# An antibody Fv against a MarR family regulator

An arginine stands on a helix of the target, one turn from a glutamate, placing opposite charges side by side near a pair of strands. The target is a MarR family transcriptional regulator from Bacillales, and the binder is an antibody Fv. Every structure and binding outcome here comes from computational prediction, and none has been tested in an assay.

Target sequence: MSKKIDKETYESLAEFRYQLKKFLHFSDSEARNVGVTPQQHQLLLAIKGFPGRDWATPRELAERLFITHNACVGLIDRCSQLGLVTRTSNPEDGRSVFIHLTVQGEEILQRLSEIHLEEITRIGFMGEKLAGSVHQEEEVILSKSNEK

Starting binder: VH: DVQLQESGPSLVKPSQTLSLTCSVTGDSSTNIMLSWIRKFPGNRLEYMGYVFGDGKSKYNPSLKSRISITRDTSKNQYYLDLNSVTTEDTATYYCANFFFDYWGQGTLVTVSA VL: DIVLTQSPATLSVTPGNSVSLSCRASQSIRNVLHWYQQKSHESPRLLIKAASYRESGIPSRFSGSGSGTDFTLSINSVETEDFGMYFCQQSKTWPLTFGGGTKLEIK

Structure prediction before any mutation:
Amino acid sequence: MSKKIDKETYESLAEFRYQLKKFLHFSDSEARNVGVTPQQHQLLLAIKGFPGRDWATPRELAERLFITHNACVGLIDRCSQLGLVTRTSNPEDGRSVFIHLTVQGEEILQRLSEIHLEEITRIGFMGEKLAGSVHQEEEVILSKSNEK
Amino acid sequence: DVQLQESGPSLVKPSQTLSLTCSVTGDSSTNIMLSWIRKFPGNRLEYMGYVFGDGKSKYNPSLKSRISITRDTSKNQYYLDLNSVTTEDTATYYCANFFFDYWGQGTLVTVSA
Amino acid sequence: DIVLTQSPATLSVTPGNSVSLSCRASQSIRNVLHWYQQKSHESPRLLIKAASYRESGIPSRFSGSGSGTDFTLSINSVETEDFGMYFCQQSKTWPLTFGGGTKLEIK
Repeated sequence: MSKKIDKETYESLAEFRYQLKKFLHFSDSEARNVGVTPQQHQLLLAIKGFPGRDWATPRELAERLFITHNACVGLIDRCSQLGLVTRTSNPEDGRSVFIHLTVQGEEILQRLSEIHLEEITRIGFMGEKLAGSVHQEEEVILSKSNEK
Repeated sequence: DVQLQESGPSLVKPSQTLSLTCSVTGDSSTNIMLSWIRKFPGNRLEYMGYVFGDGKSKYNPSLKSRISITRDTSKNQYYLDLNSVTTEDTATYYCANFFFDYWGQGTLVTVSA
Repeated sequence: DIVLTQSPATLSVTPGNSVSLSCRASQSIRNVLHWYQQKSHESPRLLIKAASYRESGIPSRFSGSGSGTDFTLSINSVETEDFGMYFCQQSKTWPLTFGGGTKLEIK
């Protein structure tokens, strides 16, 4: 016997989807403002944020980005041409390579990541606001609690 | 289509602050990363640093006690301040975007008594 | 800082001949080296990104090669408009640094 989804649950799911879309739209705009595509930005983030290390293989990056291997190689080529990433040979498998950020790639990514974190904080995204709308707002109080 | 143009004094006395402006026109954003580069009389180029559109900057360590790179988003202008100049700071100063595919015309600044 | 050493400092060539300009890095910068041309009274112009990728609008007579520490800019059949200064620049490691330049002049 299936449970019926109540109105508050529909509203929470819809609100989550709306907030995610707003954030992605913001992210796309900010990437383009600094001269990279949203996909290029996501490649840099996937490399630097790769679990346990600061480099990854094209196969691993394609999986993280939900794109084909060939599409990922093309994206890596474009970022390499911009001077944002570089390749080194994988000593254990000469048919694959490790993808690293350059200093320019790290500077772009650091700046974009800082403004993305500020935006996440400003809008209360990923927070109790989405969960709290079921029973009462346990609003994430974004007070300006600066470290003292 | 982005255009960059440097402006400021062409002559600065030793110990003073050299102050330059880069004006950005065309289809630009408030968050671009803008760099300053200088070329000395011997054709040696030096990367000085950048400012991001949010106002945060990073500088060449050789200059970090003397340099400030800032911006005014309302005017779409970027600024270079270099303190305590000497004759060794005589150079042509350029602004450029972070990918160095757009450069200003350059402005020669001479430091002399 | 990574030092980029360009050689020769001056290269005299008759138009129509081919030349190669050298840039050597003090440590490996992989392929993260870029080439610029600067003519008299002009701003630098980006020619080659990431050692070998020609910028849009750059004539095919320009090509780049190398990786690690040794890099070459080649100009096949030099034209009169090609005379000027050529600089290499690395963006692998902070701070960004430029080479000392090679002056290409008419013989």

Residues are numbered sequentially along each chain, without an antibody numbering scheme. Each variant is built on the running best and compared with it. The first running best is the starting binder, which the model cannot place on the target with confidence.

## The first and second CDR loops

With heavy-chain Tyr50→Arg and Phe52→Glu and light-chain Tyr53→Thr, the complex is predicted to bind less tightly than the starting design. Three aromatic side chains in the second CDR loops become charged or polar. Neither design has a dependable pose, so contacts cannot explain the difference. The starting binder stays.

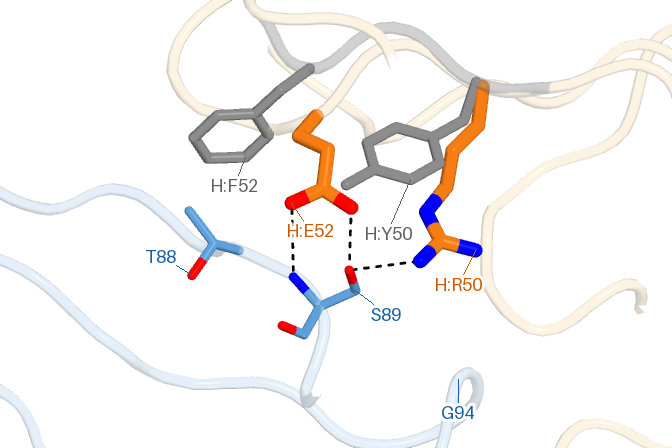
Heavy-chain Tyr50→Arg and Phe52→Glu with target Thr88, Ser89 and Gly94; old side chains are gray, new ones orange and target residues blue. Each close-up shows one of several predicted models, with close polar atoms joined by dashes; the text follows the consensus of the predictions, so the two can differ.

For the heavy-chain Asn31→Gly and Ile32→Lys variant, predicted affinity rises. A defined pose now emerges, in which Lys32 of CDR-H1 hydrogen-bonds to the backbone of target Arg32 and rests against target Asn33. Gly31 makes no lasting contact. Lysine can donate a hydrogen bond where isoleucine cannot, although glycine's flexibility may also help. Both swaps enter the running best.

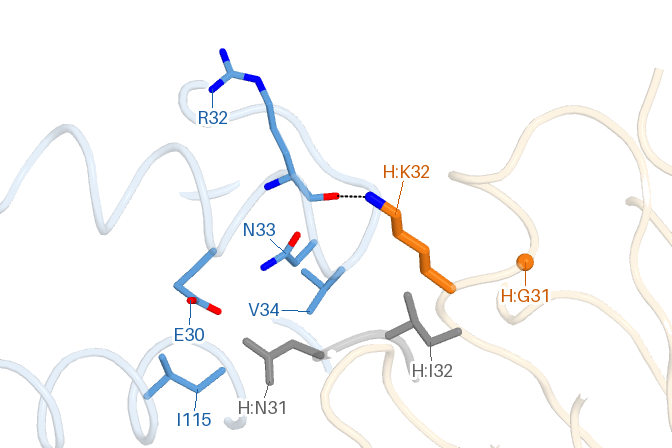
Heavy-chain Asn31→Gly and Ile32→Lys with target Arg32, Asn33 and Val34.

## The helix bearing target Glu107 and Arg111

Per the model, heavy-chain Ser29→Asp and Lys58→His with light-chain Leu96→Asp probably impair recognition severely. Ser29 only grazes target Gly35, but Lys58 forms a salt bridge with target Glu107, and Leu96 lies against target Val103. A mostly neutral histidine would weaken the charge pair, and aspartate suits a hydrophobic neighbour poorly. The pose becomes uncertain and the swaps are dropped.

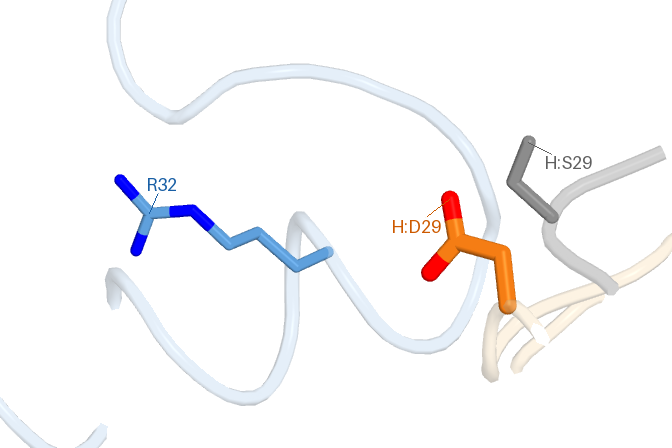
Heavy-chain Ser29→Asp with target Arg32.

The form carrying heavy-chain Tyr50→Thr and light-chain Val32→Pro is expected to grip the target far less tightly. In the running best, Tyr50 hydrogen-bonds to target Glu107 and packs against it, while Val32 covers target Thr86 and Thr102. Threonine is probably too short to reach the glutamate, and proline may distort CDR-L1. No reliable placement remains, and neither swap is kept.

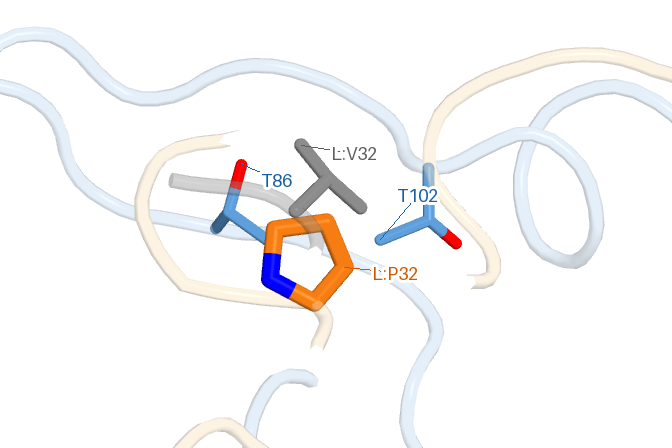
Light-chain Val32→Pro with target Thr86 and Thr102.

Heavy-chain Asp54→Val with light-chain Thr93→Pro is flagged for a possible large loss of predicted affinity. Asp54 in CDR-H2 pairs with target Arg111, a salt bridge that valine cannot form. Thr93 merely brushes target Val103, though proline could reshape CDR-L3. Either change might explain why the model no longer settles on a pose. The running best stands.

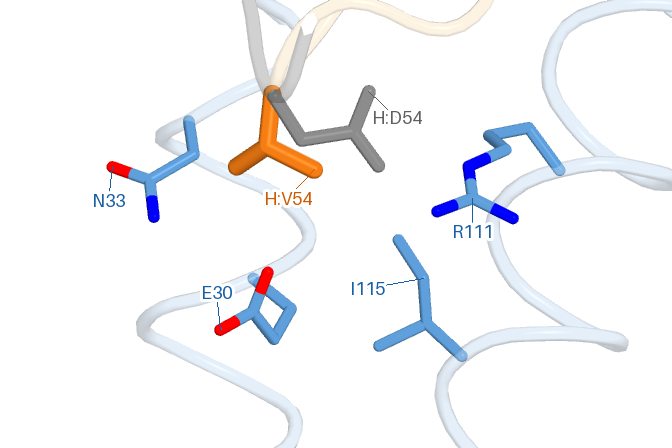
Heavy-chain Asp54→Val with target Asn33, Arg111 and Ile115.

With heavy-chain Phe52→Glu and Gly53→Arg and light-chain Val32→Ile, the modelled complex binds far less tightly than the running best. The Phe52 ring lies across target Glu107, Ile108 and Arg111, so glutamate would remove that packing and bring a like charge toward Glu107. Gly53 has no steady partner, but arginine adds considerable bulk, and isoleucine enlarges the side chain facing target Thr86 and Thr102. The variant has no trustworthy pose and is set aside.

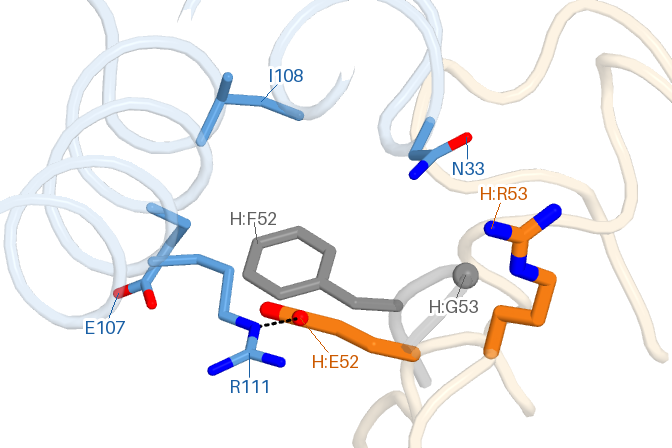
Heavy-chain Phe52→Glu and Gly53→Arg with target Asn33, Glu107, Ile108 and Arg111.

## The third CDR loops and target Val103 and Gln104

For the light-chain Ser91→Gly and Leu96→Phe variant, computed affinity falls steeply. Ser91 makes a backbone-to-backbone hydrogen bond with target Val103 and another hydrogen bond to target Gln104. Glycine removes the hydroxyl and may loosen the loop, while phenylalanine may crowd Val103 where leucine fits. Confidence in the pose is lost, and the swaps are discarded.

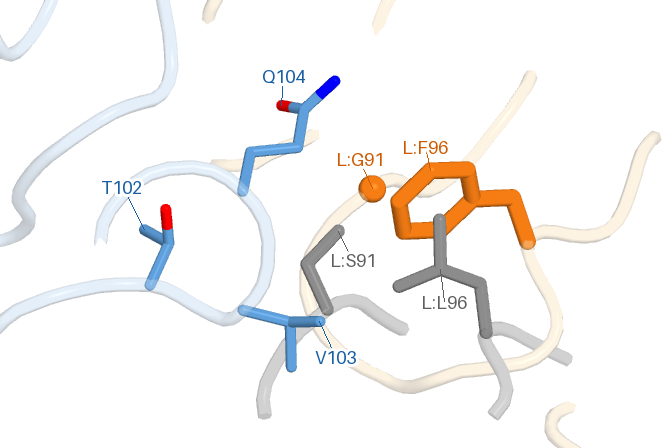
Light-chain Ser91→Gly and Leu96→Phe with target Thr102, Val103 and Gln104.

Light-chain Val32→Leu, Ser91→Asn and Leu96→Ala probably do great harm to recognition, according to the model. Leucine and asparagine add bulk where the light chain meets target Thr86 and Thr102 to Gln104, while alanine withdraws most of the side chain resting on target Val103. The binder's position is again unresolved, and nothing is retained. Larger and smaller replacements at positions 91 and 96 have now fared badly, suggesting a close fit, although none is tested alone.

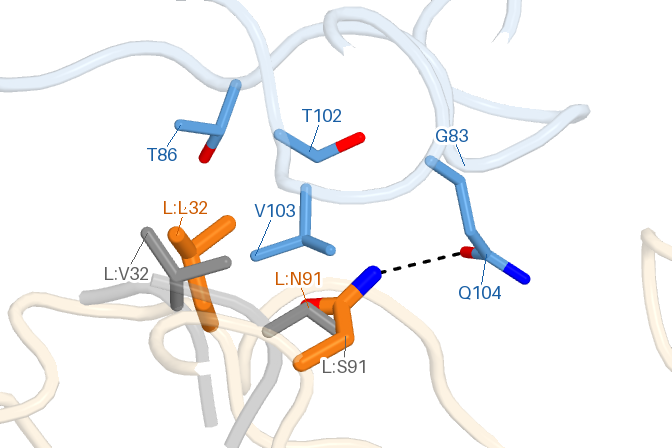
Light-chain Val32→Leu and Ser91→Asn with target Thr86, Thr102, Val103 and Gln104.

The form with heavy-chain Phe52→Gln and Phe98→Ser and light-chain Lys49→Tyr has a much weaker predicted grip. The two phenylalanines, from CDR-H2 and CDR-H3, together cover target Gln104, Glu107, Ile108 and Arg111. Lys49, a framework residue, hydrogen-bonds to the backbone of target Gln81. Losing both rings plausibly leaves Ile108 poorly covered, and tyrosine may not reproduce the lysine's bond. No convincing pose results, so the running best is unchanged.

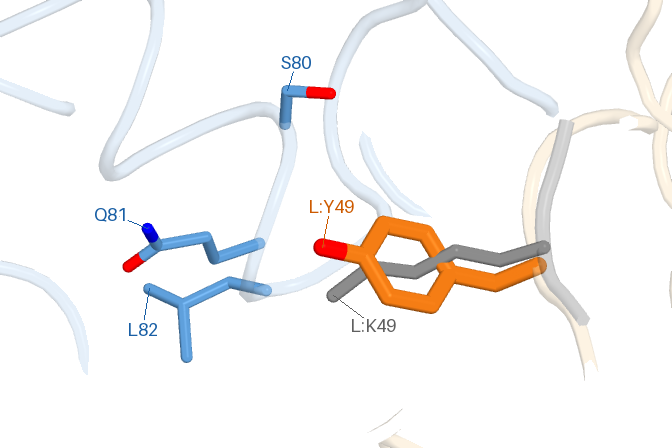
Light-chain Lys49→Tyr with target Ser80, Gln81 and Leu82.

## Heavy-chain positions 56 and 58 and their surroundings

Heavy-chain Lys56→Tyr with light-chain Tyr53→Phe and Trp94→Tyr is flagged for a possible large gain in predicted affinity. Lys56 holds a positive charge near target Arg111, whereas Tyr56 packs against that arginine, plausibly replacing repulsion with a favourable ring contact. Light-chain Tyr94 keeps the contact with target Val103 and adds one with target Glu107. Position 53 has no steady contact either way.

Elsewhere, heavy-chain Lys32 moves from target Asn33 to Gly35, and heavy-chain Met33 gains target Gly35 and Val36. Heavy-chain Phe98 and Phe99 lose their packing on target Glu107 and Ile108, respectively. The credit cannot be divided among the swaps, and all three join the running best.

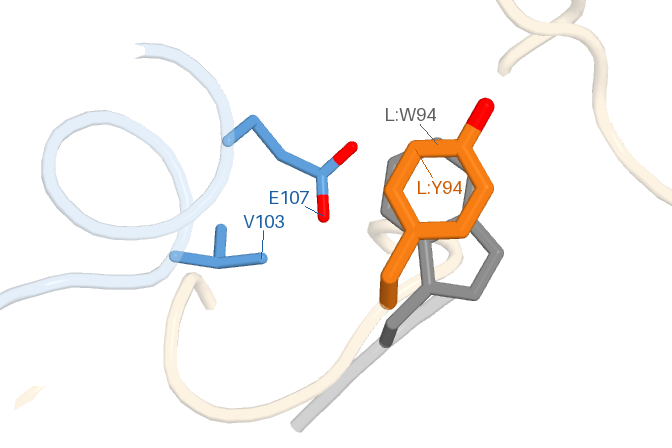
Light-chain Trp94→Tyr with target Val103 and Glu107.

With heavy-chain Thr30→Arg and Lys58→Arg, the complex is computed to bind far less tightly than the running best. Thr30 has no regular partner, while Lys58 is salt-bridged to target Glu107. Arginine preserves that charge, yet the model cannot place the variant securely. Its broader tip may fit poorly, or the added charge in CDR-H1 may interfere. Both swaps are dropped.

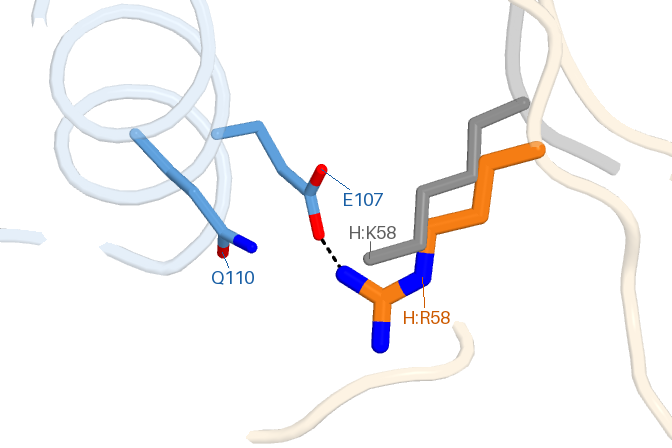
Heavy-chain Lys58→Arg with target Glu107 and Gln110.

For the heavy-chain Tyr56→Met and light-chain Tyr94→Glu variant, expected affinity drops sharply. Methionine offers target Arg111 no aromatic face. Glutamate removes the ring lying on target Val103 and Glu107 and would probably repel the latter. The pose is left in doubt, and both tyrosines stay.

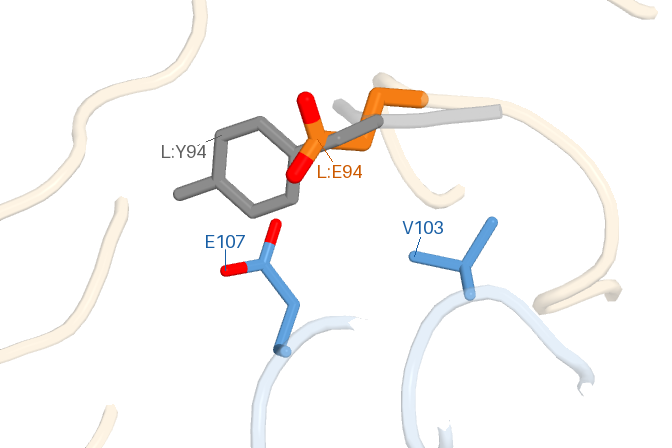
Light-chain Tyr94→Glu with target Val103 and Glu107.

Per the model, heavy-chain Tyr56→Arg with light-chain Arg30→His probably impairs recognition greatly. Arg56 gains a salt bridge with target Glu114 but puts a positive charge back beside target Arg111. His30 hydrogen-bonds to and packs against target Thr86, giving up the arginine's contacts with target His100 and the Leu101 backbone.

The binder shifts, bringing heavy-chain Asp54 near the like charge of target Glu114 and detaching heavy-chain Lys32 and Met33 from target Gly35; Lys32 also loses its bond to target Arg32. The new contacts, including some at target Gly35 and Gln81, apparently do not compensate, and the variant is set aside.

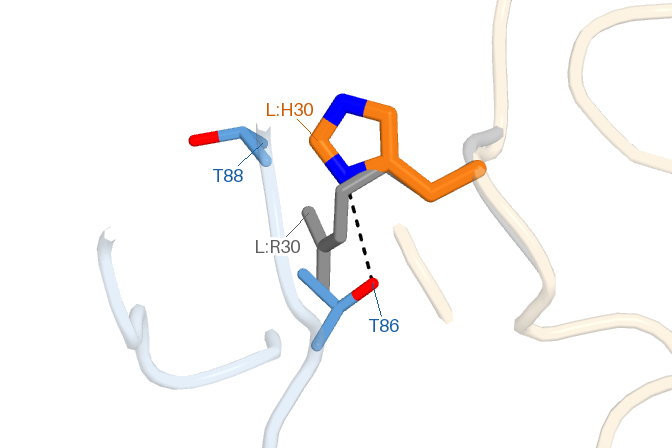
Light-chain Arg30→His with target Thr86 and Thr88.

The heavy-chain Tyr56→Lys and Lys58→Ala form is predicted to grip the target far less tightly. It restores the positive charge near target Arg111 and removes the salt bridge to target Glu107, so the electrostatics probably worsen at both places. No stable placement is found, and the running best remains.

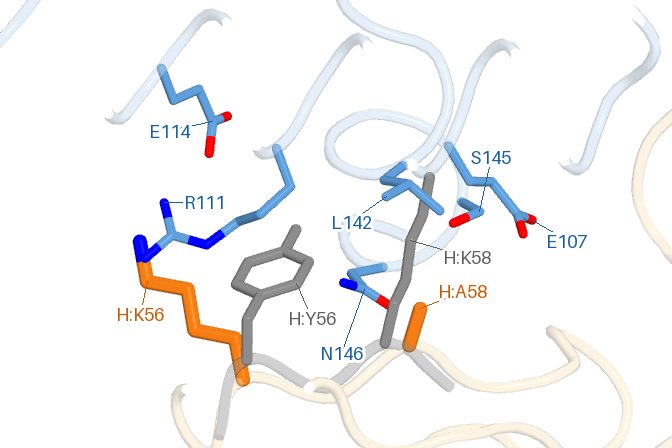
Heavy-chain Tyr56→Lys and Lys58→Ala with target Glu107, Arg111 and Glu114.

Heavy-chain Tyr56→Val with Phe98→Trp is flagged for a possible large loss in modelled affinity. Val56 still touches target Arg111. Trp98 retains packing on target Gln104 and Ile108, hydrogen-bonds to the Gln104 backbone and adds target Glu107. However, heavy-chain Lys32 and Met33 lose their packing on the target's Gly35–Val36 loop. The larger ring may push CDR-H1 away, or valine may cover the arginine too sparsely. Neither swap is kept.

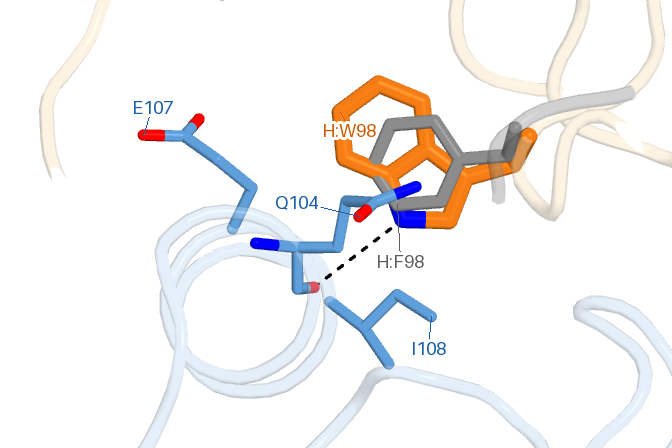
Heavy-chain Phe98→Trp with target Gln104, Glu107 and Ile108.

## Contacts with the target backbone

With heavy-chain Phe100→Leu and light-chain Lys49→Arg, the complex is predicted to bind more tightly than the running best. Position 100 in CDR-H3 makes no persistent contact before or after, and Arg49 hydrogen-bonds to the backbone of target Gln81 just as lysine does. The contacts therefore do not explain the gain. Both swaps are carried forward.

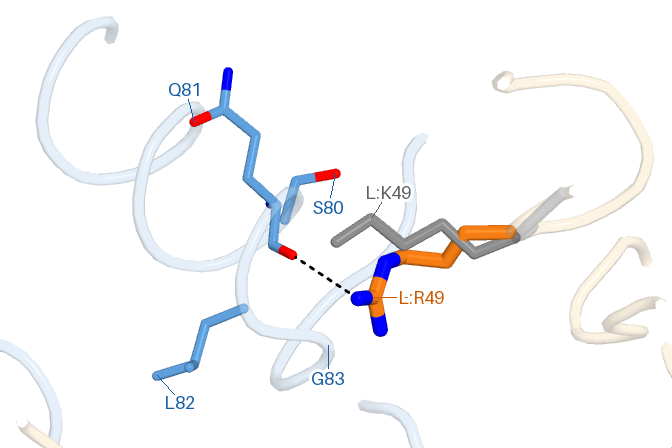
Light-chain Lys49→Arg with target Ser80, Gln81, Leu82 and Gly83.

For the heavy-chain Gly53→Val, Asp54→Trp and Lys58→Tyr variant, predicted affinity falls a long way. In the running best, Gly53 and Asp54 form backbone-to-backbone hydrogen bonds with target Val34 and Asn33, respectively. Bulky side chains probably obstruct this close approach, and the swaps also remove the salt bridges from Asp54 to target Arg111 and from Lys58 to target Glu107. The pose becomes unreliable and the swaps are discarded.

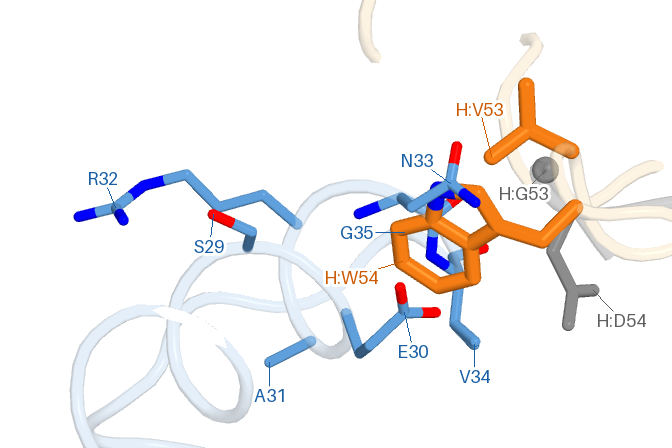
Heavy-chain Gly53→Val and Asp54→Trp with target Arg32, Asn33, Val34 and Gly35.

## The interface as a whole

The overall best design carries heavy-chain Asn31→Gly, Ile32→Lys, Lys56→Tyr and Phe100→Leu, with light-chain Lys49→Arg, Tyr53→Phe and Trp94→Tyr. It has a confidently modelled interface and is predicted to bind far better than the starting binder.

Final binder: VH: DVQLQESGPSLVKPSQTLSLTCSVTGDSSTGKMLSWIRKFPGNRLEYMGYVFGDGYSKYNPSLKSRISITRDTSKNQYYLDLNSVTTEDTATYYCANFFLDYWGQGTLVTVSA VL: DIVLTQSPATLSVTPGNSVSLSCRASQSIRNVLHWYQQKSHESPRLLIRAASFRESGIPSRFSGSGSGTDFTLSINSVETEDFGMYFCQQSKTYPLTFGGGTKLEIK

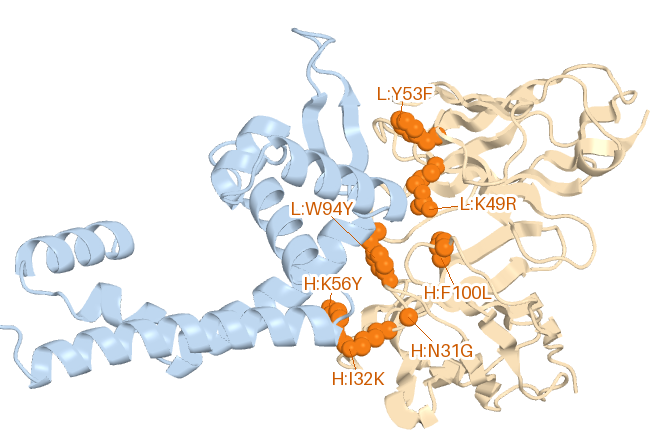
The whole final complex, with the target pale blue, the binder pale orange and side chains that differ from the start as orange spheres.

Because every variant combines swaps, preferences at single positions remain inferences. Along the target's central contact helix, the predictions favor matched charges flanked by aromatic rings. Target Arg111 takes heavy-chain Asp54 and Tyr56, while target Glu107 takes heavy-chain Lys58 and Tyr50 and light-chain Tyr94. Heavy-chain Phe52, Phe98 and Met33 cover target Ile108, and heavy-chain Phe99 reaches target Leu82 to Leu84.

Around target Thr102 to Gln104, the predictions favor a close fit from light-chain Val32, the small polar Ser91 and the aliphatic Leu96. At the edges, they favor hydrogen bonds to the target backbone from heavy-chain Lys32, Gly53 and Asp54 and light-chain Arg30, Asn31 and Arg49.

The changes to avoid, on these predictions, are a positive charge at heavy-chain 56, an acid facing target Val103 or Glu107, bulk at heavy-chain 53 and 54, and the loss of either salt bridge or of the rings lying along the helix.